# Mutating a minibinder against a Pipefishvirus minor tail protein

The target is a minor tail protein from Pipefishvirus, or possibly one domain of it. Its site combines one face of a helix with neighboring loops rich in proline and tyrosine. The binder is an 86-residue minibinder that meets this site with three helices.

Target sequence: MTTAVDSHQWGVRWEAAQLPPGLTPDVPNPPTYPADQLPPVTYDPATGNPITPEYTPEEQEILDRYQTETAVYAENVAAWNAAVDAVLADESNWTVAMSTTVDEASARALLAELRVAHAGDKYTRNFHLITAPPRTWSVVE

Starting binder: STLKEMRRGWPLYAHAVYSPKATLKHFEYAYNEAKKIADEIKEKLKTLKKGSEEYEQWRMLYAAYLVLIEMAARRVDEAKILEALQ

Computed backbone of the complex, before any changes:
């Protein structure tokens, strides 16, 4: 029996969530505030508090439209959150990923890099250092 | 505290949050006042039948106020960070 070199294989293992094709990983974008179509804010010199401008009918319509768009955005964010939460709650959507390295030091460096790169990333989880014993061969009769 | 009255307040706070000349004091003002109104709307919603037309109108306004509060909070945090770097 020839003993293999006593060197372990090393790497990093983690899990990644797969989102369905119609679901983006980022929250929807908010509507753009139409600042250039509206009067600037003015302030009461006695109190420093903002004063409600007298909006023209056209300005009021712009604000009403933006308020409606803002409410629709909130609904879109809530729907997006619910869809993402459902995907992340289903264990079948999580797949194992692995990356092997040439030695333990390389694996530990890779693990540290991945944890930094994915800090706060809700679509990855369970980053672990992994090792396996060297492969050996046996004579079979 | 009617739906119409609550809709009229929103633009003032939106201007305070989004104005390029606004300061930390204005963002805090907008946050605090919008939160008071959102809390009143939340209580109003508890008295309304889910699925009714009135409930949906109040719920849409509530959603608009919650977005405004979140944006005001972000502007407060950003302004405080800038002050801390001095």
């Amino acid at each position: 029996m020839t003993t293999a070199v006593d060197s372990h294989q090393w790497g990093v293992r983690w899990e990644a969530a797969q989102l369905p094709p119609g679901l983006t990983p980022d929250v929807p974008n908010p509507p753009t505030y139409p600042a250039d179509q509206l009067p600037p804010v003015t302030y009461d010199p006695a109190t420093g508090n903002p004063i409600t401008p007298e909006y023209t009918p056209e300005e009021q319509e712009i604000l009403d439209r933006y308020q409606t768009e803002t409410a629709v955005y909130a609904e879109n964010v809530a729907a997006w959150n619910a869809a993402v939460d459902a995907v992340l709650a289903d264990e079948s959507n999580w797949t194992v990923a692995m990356s092997t390295t040439v030695d333990e030091a390389s694996a530990r460096a890779l693990l540290a890099e991945l944890r930094v790169a994915h800090a706060g990333d809700k679509y990855t989880r369970n980053f672990h250092l992994i090792t396996a014993p060297p492969r050996t061969w046996s004579v079979v009769e | 505290s009617t739906l119409k009255e609550m809709r009229r307040g929103w633009p003032l706070y939106a201007h305070a949050v989004y104005s390029p000349k606004a300061t930390l004091k204005h963002f805090e003002y907008a946050y605090n006042e919008a939160k008071k109104i959102a809390d009143e709307i939340k209580e109003k919603l508890k008295t309304l039948k889910k699925g009714s037309e009135e409930y949906e109108q109040w719920r849409m306004l509530y959603a608009a106020y919650l977005v405004l509060i979140e944006m005001a909070a972000r502007r407060v945090d950003e302004a405080k960070i800038l002050e801390a770097l001095q």

All structures and outcomes here are computed predictions, and none has been checked by experiment. Each design is made from and compared with the reference, the best binder so far. Mutations are always in the binder, and target residues are marked as such.

## 1. L12N/H15V/H26L/L61H

Binder L12 rests on target P50 and I51, while H15 touches target V41 and hydrogen-bonds to target Y33. H26 meets target Y43, and L61 meets target Q67. Does L12N/H15V/H26L/L61H improve complementarity at the interface?

No, predicted binding is far worse, and the binder cannot be placed reliably. Polar asparagine may suit the nonpolar patch beneath L12 poorly, but the four effects cannot be separated.

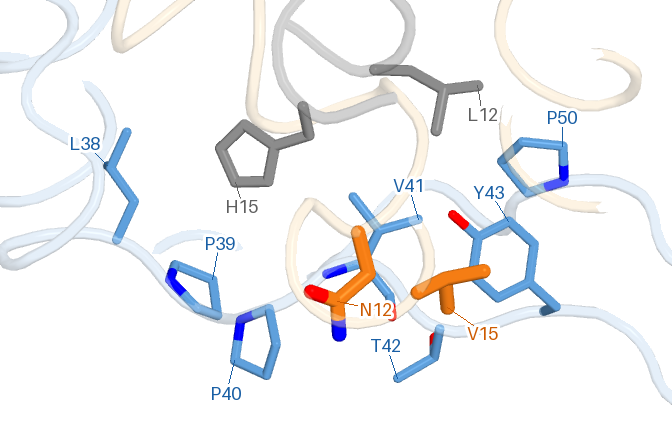
H15V and L12N are laid onto the reference pose, with old side chains gray, new ones orange and target residues, including V41, Y43 and P50, blue. Throughout, dashed lines are the polar contacts of just the one model drawn; the text follows the consensus of the predictions, so the two can differ.

## 2. A14I/H15I/H26G/L61N

Binder A14 grazes target Y33, H15 contacts target Y33 and V41, and H26 and L61 meet target Y43 and Q67, respectively. Could A14I/H15I/H26G/L61N weaken the interaction?

Yes, it is predicted to, and no dependable pose emerges. Glycine removes a ring and tends to destabilize helices, though any of these mutations could be responsible.

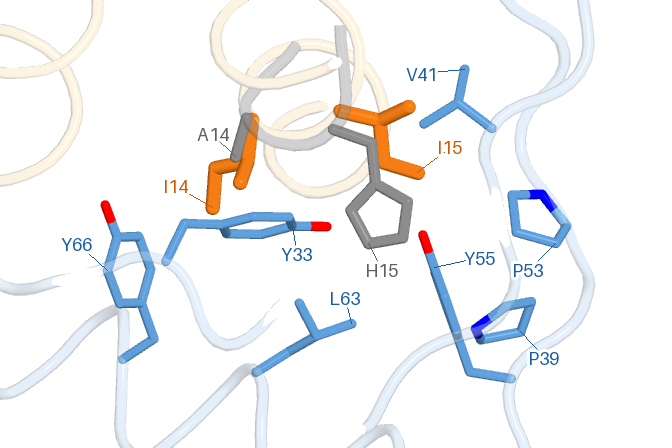
H15I and A14I appear with target Y33, V41 and Y66.

## 3. H15R/A16L/R59L/M60S

In helix 1, H15 contacts target Y33 and V41, and A16 brushes target P50. In helix 3, R59 forms a salt bridge with target E75, and M60 covers target A71. Will the target be bound less tightly after H15R/A16L/R59L/M60S?

Yes, less tightly in the prediction, with an uncertain pose. Leucine cannot keep the salt bridge, which is one possible cost among several.

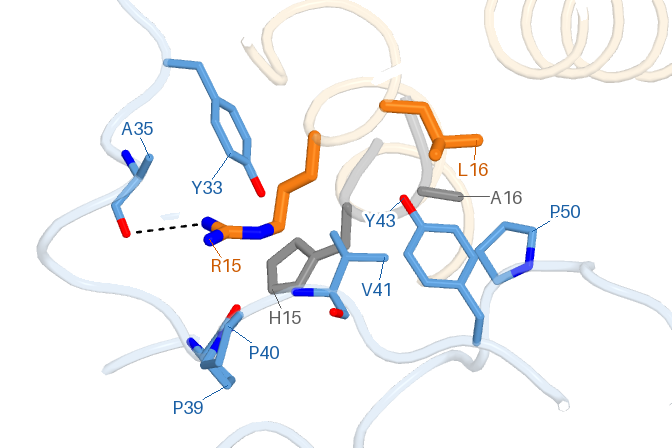
H15R and A16L appear with target Y33, V41 and P50.

## 4. Y18I

Binder Y18, at the end of helix 1, lies against target Y33. True or false: Y18I would boost affinity.

False; predicted affinity goes down, and the binder's placement becomes unclear. The starting interface may depend on tyrosine at this spot to hold its position.

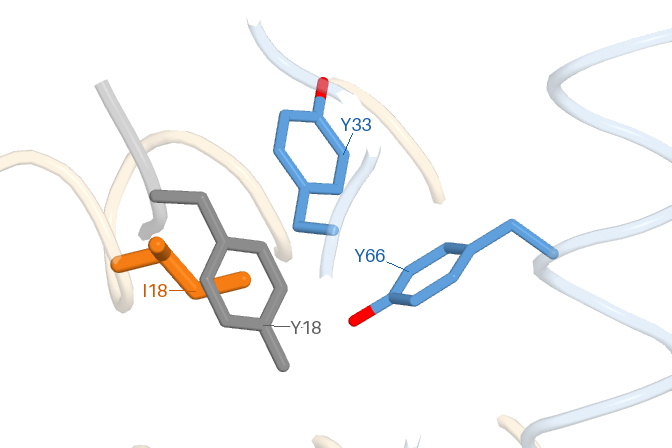
Y18I is shown beside target Y33 and Y66.

## 5. Y18L

Leucine, which favors helices more than isoleucine does, now replaces the ring touching target Y33. Does Y18L improve the fit?

No, modelled binding worsens, again without a reliable pose. The two results suggest that hydrophobicity alone cannot stand in for tyrosine in the starting binder.

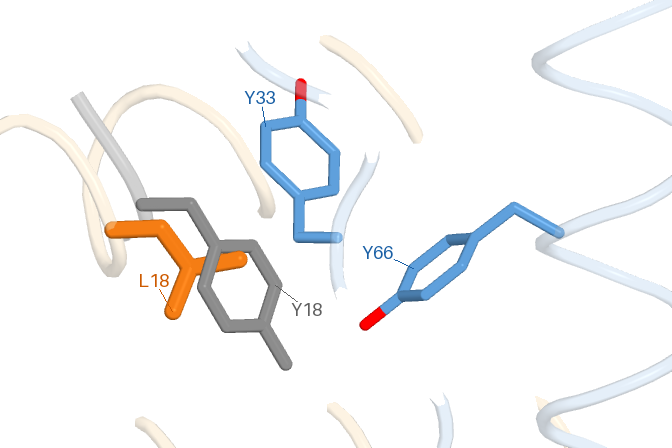
Y18L is shown beside target Y33 and Y66.

## 6. L12F/Y18F

Binder L12 sits on target P50 and I51, and Y18 on target Y33. Could L12F/Y18F weaken the interaction?

Yes, weaker binding is expected, and the pose is unresolved. A rigid ring may fit poorly at position 12, or the lost hydroxyl at 18 may matter. The starting binder remains the reference.

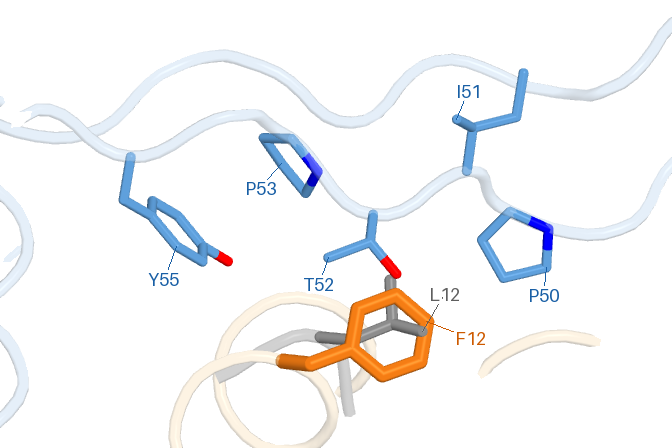
L12F is shown with target P50, I51 and T52.

## 7. S19D

Binder S19, in the loop after helix 1, makes no lasting contact with the target. Will the target be bound less tightly after S19D?

No, it is predicted to be bound more tightly. D19 hydrogen-bonds to target Y43. A carboxylate is a good acceptor for a tyrosine hydroxyl, so this bond probably anchors the loop. S19D is carried forward.

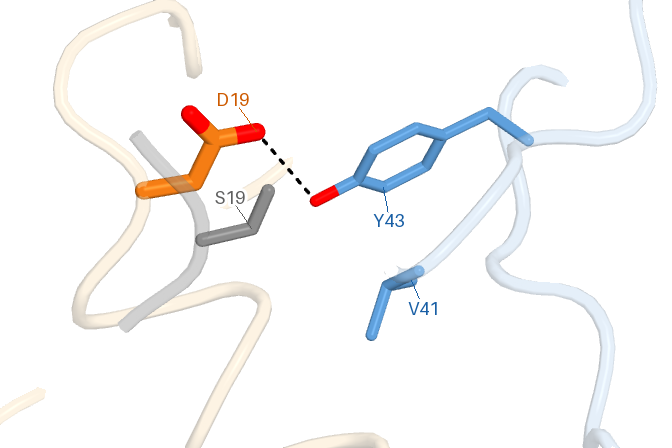
S19D is shown with target V41 and Y43.

## 8. L12Y/A64M

In the new reference, L12 nestles among target V41, P50 and T52, while A64 in helix 3 touches target T70. True or false: L12Y/A64M would raise affinity.

False; computed affinity falls, and no trustworthy pose remains. Both mutations add bulk where the proteins already meet, so crowding at either position is plausible.

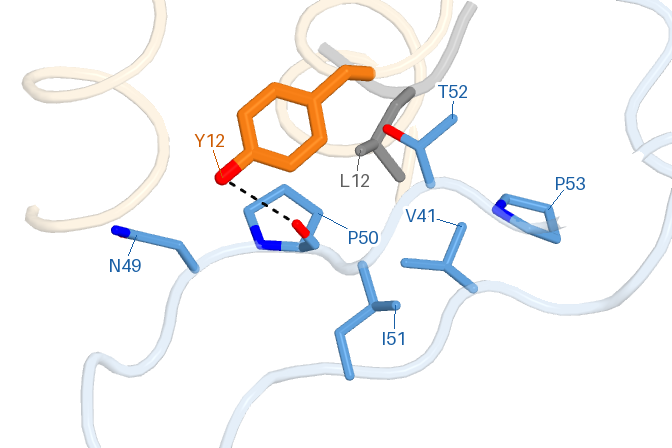
L12Y appears with target V41, P50 and T52.

## 9. H15A

Binder H15 now leans on target Y33, P40 and V41, without its earlier hydrogen bond. Does H15A improve complementarity?

Yes, predicted binding improves. A15 only skims target Y33 and V41, but A16 now packs against target P50, and D19 against target Y43. Removing the ring probably lets these neighbors settle closer. H15A joins the reference.

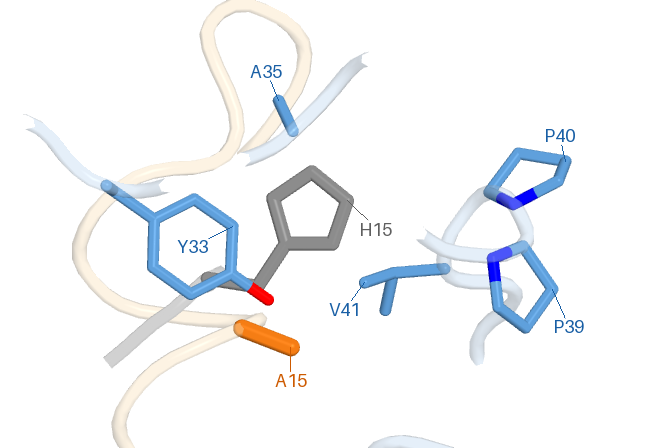
H15A appears with target Y33, P40 and V41.

## 10. M60S/A64S

Binder M60 and A64 both rest on target A71. Could M60S/A64S weaken the interaction?

Unlikely; it is predicted to stay similar. S60 hardly reaches target A71, while S64 touches target T70 and A71. Binder R7 loses a salt bridge to target D64, and L12 loses target T52. These contacts seem dispensable or compensated, and the reference is unchanged.

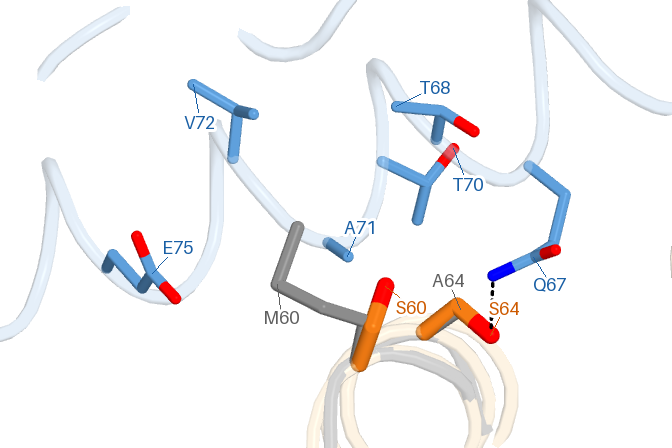
A64S and M60S are shown with target T70 and A71.

## 11. Y18F/D19V

Binder Y18 touches target Y33 and Y66, hydrogen-bonding to the latter. D19 both packs against and hydrogen-bonds to target Y43. Will the target be held less tightly after Y18F/D19V?

Yes, far less tightly in the model. F18 keeps both ring contacts, but V19 merely grazes target Y33 and V41. Both hydrogen bonds disappear, a likely cause. Binder R7 also loses its links to target D64 and Q67, and A16 leaves target P50.

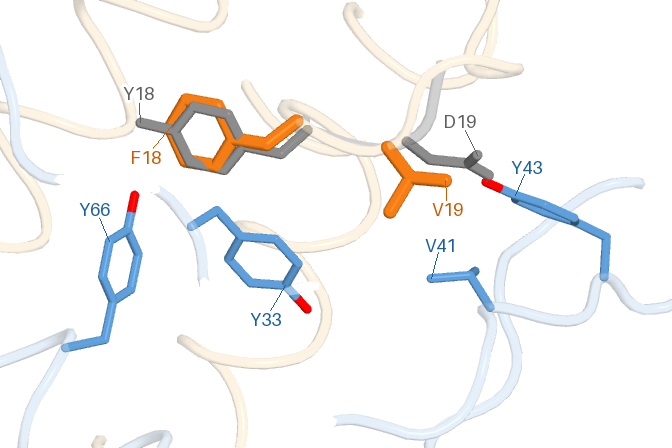
Y18F and D19V appear with target Y33, V41, Y43 and Y66.

## 12. D19I

Here only D19, the hydrogen-bond partner of target Y43, changes. True or false: D19I would boost affinity.

False; predicted affinity drops sharply. I19 rests on target V41 instead, while R7 loses its hydrogen bond to target Q67 and A16 loses target P50. A nonpolar contact apparently cannot replace aspartate's bond, which may also explain much of the previous result.

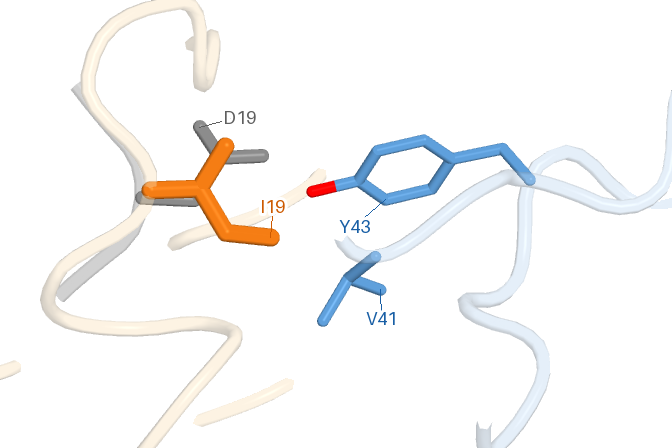
D19I is shown with target V41 and Y43.

## 13. A22V

Binder A22, in the same loop as D19, lightly touches target Y43. Does A22V improve the fit at the interface?

No, computed binding is much worse. V22 still only brushes target Y43, K25 gains a hydrogen bond to the backbone of target T47, and A16 loses target P50. These shifts do not readily explain so large a decline, though branched valine might distort the loop.

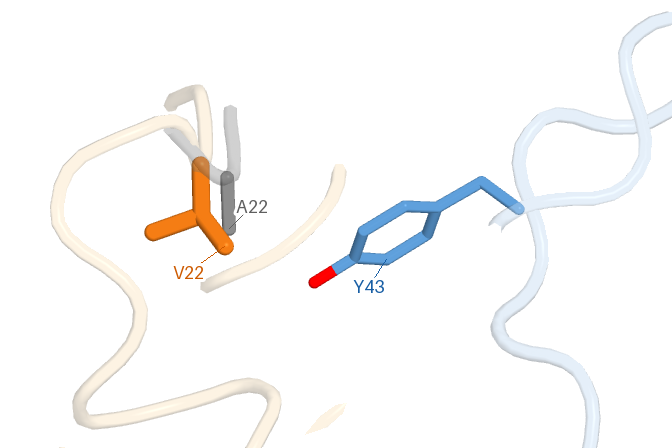
A22V is shown beside target Y43.

## 14. A16M

Binder A16, in helix 1, sits against target P50. Could A16M weaken the interaction?

Probably not; modelled binding stays about level. M16 reaches target V41 as well as P50, but D19 loses its packing against target Y43, and Y29 loses target N49. The gain and losses may cancel, and the mutation is not kept.

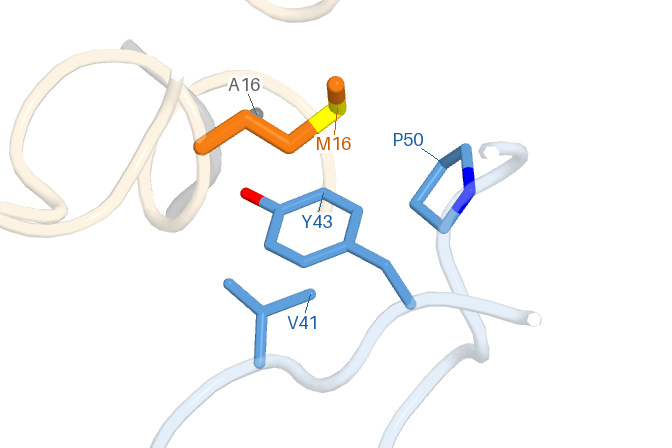
A16M appears with target V41, Y43 and P50.

## 15. A16V/Y18N

Binder A16 touches target P50, while Y18 contacts target Y33 and hydrogen-bonds to target Y66. Will the target be bound less tightly after A16V/Y18N?

No, tighter binding is predicted. V16 stays on target P50 and N18 on target Y33, although position 18 loses target Y66 and R7 loses its salt bridge to target D64. Valine may cover the proline ring better, but the contacts show no clear cause and neither mutation is tested alone. Both are carried forward.

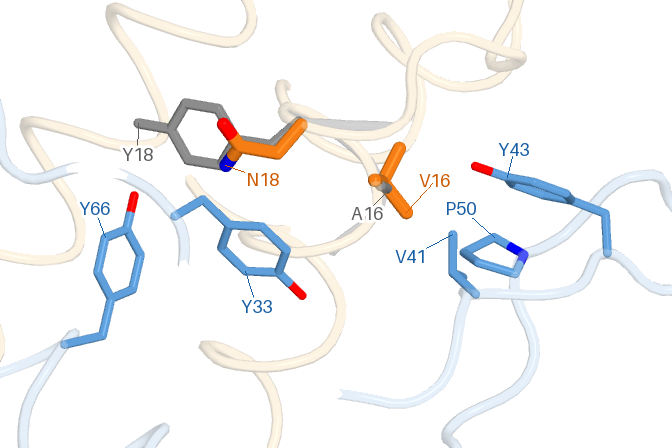
A16V and Y18N appear with target Y33, P50 and Y66.

## 16. A63F/A64K

Binder A63 and A64, in helix 3, both contact target A71. True or false: A63F/A64K would increase affinity.

False; affinity is expected to fall. F63 reaches target A78 instead, while K64 keeps target A71 and hydrogen-bonds to target Q67. Elsewhere, A15 and D19 lose packing against target V41 and Y43, respectively, and H26 loses its bond to the backbone of target G48. The bulky pair may tilt the binder away from those loops.

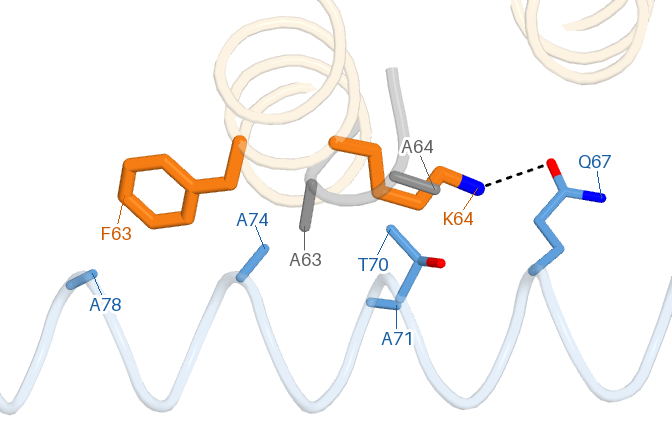
A64K and A63F are shown with target Q67, A71 and A78.

## 17. R7K/N18I/A63L/M71W

Binder R7 hydrogen-bonds to target Q67, N18 touches target Y33, A63 rests on target A71, and M71 grazes target Y66. Does R7K/N18I/A63L/M71W improve complementarity?

Yes, predicted binding improves. K7 makes a backbone hydrogen bond to target Q67, and I18 lies against target Y33. Binder L63 spans target A71, A74 and E75, while W71 covers target P30, T70 and Y73.

Broader packing by helix 3 is a plausible reason, though no single mutation can be credited. Isoleucine at 18, unfavorable in the starting binder, appears acceptable in these surroundings. All four mutations enter the reference.

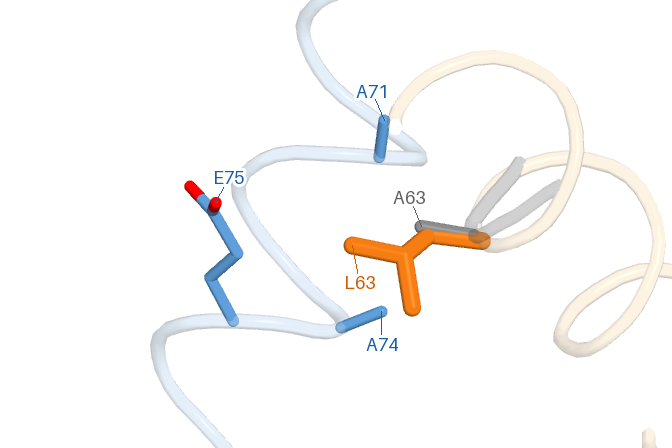
A63L is shown with target A71, A74 and E75.

## 18. P11T

Binder P11, in helix 1, packs against target Y55 and L63. Could P11T weaken the interaction?

Unlikely; the prediction is about the same. T11 retains only target L63. K7 gains packing against target Q67, and W71 trades target P30 and Y73 for target Y66. The interface seems to absorb the change by rearranging, and the reference keeps proline.

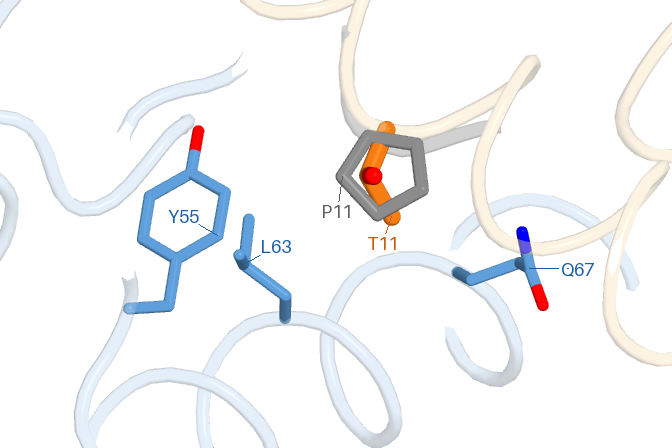
P11T appears with target Y55, L63 and Q67.

## 19. A22G

Binder A22 makes only glancing contact with target Y43. Will the target be bound less tightly after A22G?

No, about equally tightly in the model. G22 has no persistent contact. P11 and D19 lose packing against target Y55 and Y43, respectively, and H26 loses its bond to target G48. Position 22 seems to tolerate shrinking better than the added bulk of valine. Alanine stays.

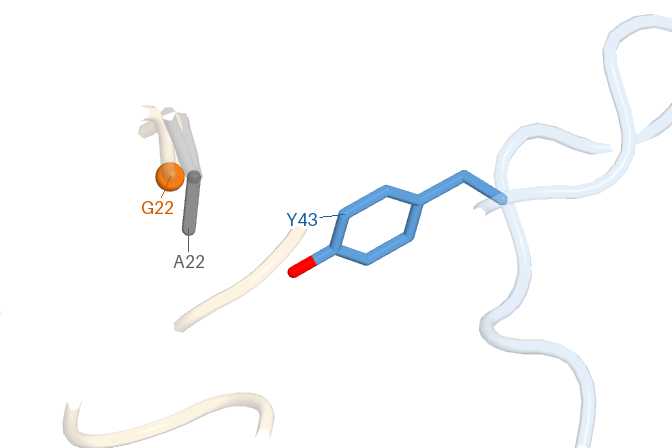
A22G is shown beside target Y43.

## What this target wants from a binder

The best binder is design 17, predicted to bind far better than the start. Altogether it carries R7K/H15A/A16V/Y18I/S19D/A63L/M71W.

Final binder: STLKEMKRGWPLYAAVVIDPKATLKHFEYAYNEAKKIADEIKEKLKTLKKGSEEYEQWRMLYLAYLVLIEWAARRVDEAKILEALQ

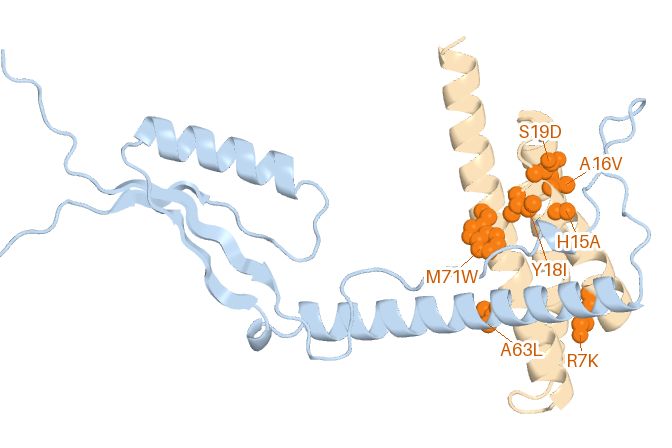
The final complex shows the target in pale blue and the binder in pale orange, with side chains that differ from the start as orange spheres.

At the target's loops, the predictions favor aspartate at binder position 19 to hydrogen-bond with target Y43, and a small residue at 15. Both preferences rest on single mutations. The favored design also sets nonpolar L12 and V16, along with Y29, against target P50, and H26 against target Y43. What suits position 18, facing target Y33, depends on the surrounding sequence.

Along the target's helix, the predictions favor broad nonpolar coverage. Binder W10 meets target Y66, Q67 and T70, while binder L63, V67 and W71 cover the face from target T70 to E75. Binder R59 adds a salt bridge to target E75. These contributions are not isolated, and positions 11 and 60 appear tolerant of small polar residues.

Above all, the predictions argue against branched nonpolar residues at 19 and valine at 22. Replacing L12 with asparagine or an aromatic residue, or putting a long side chain at 64, also looks unfavorable, although that evidence comes only from combined mutations.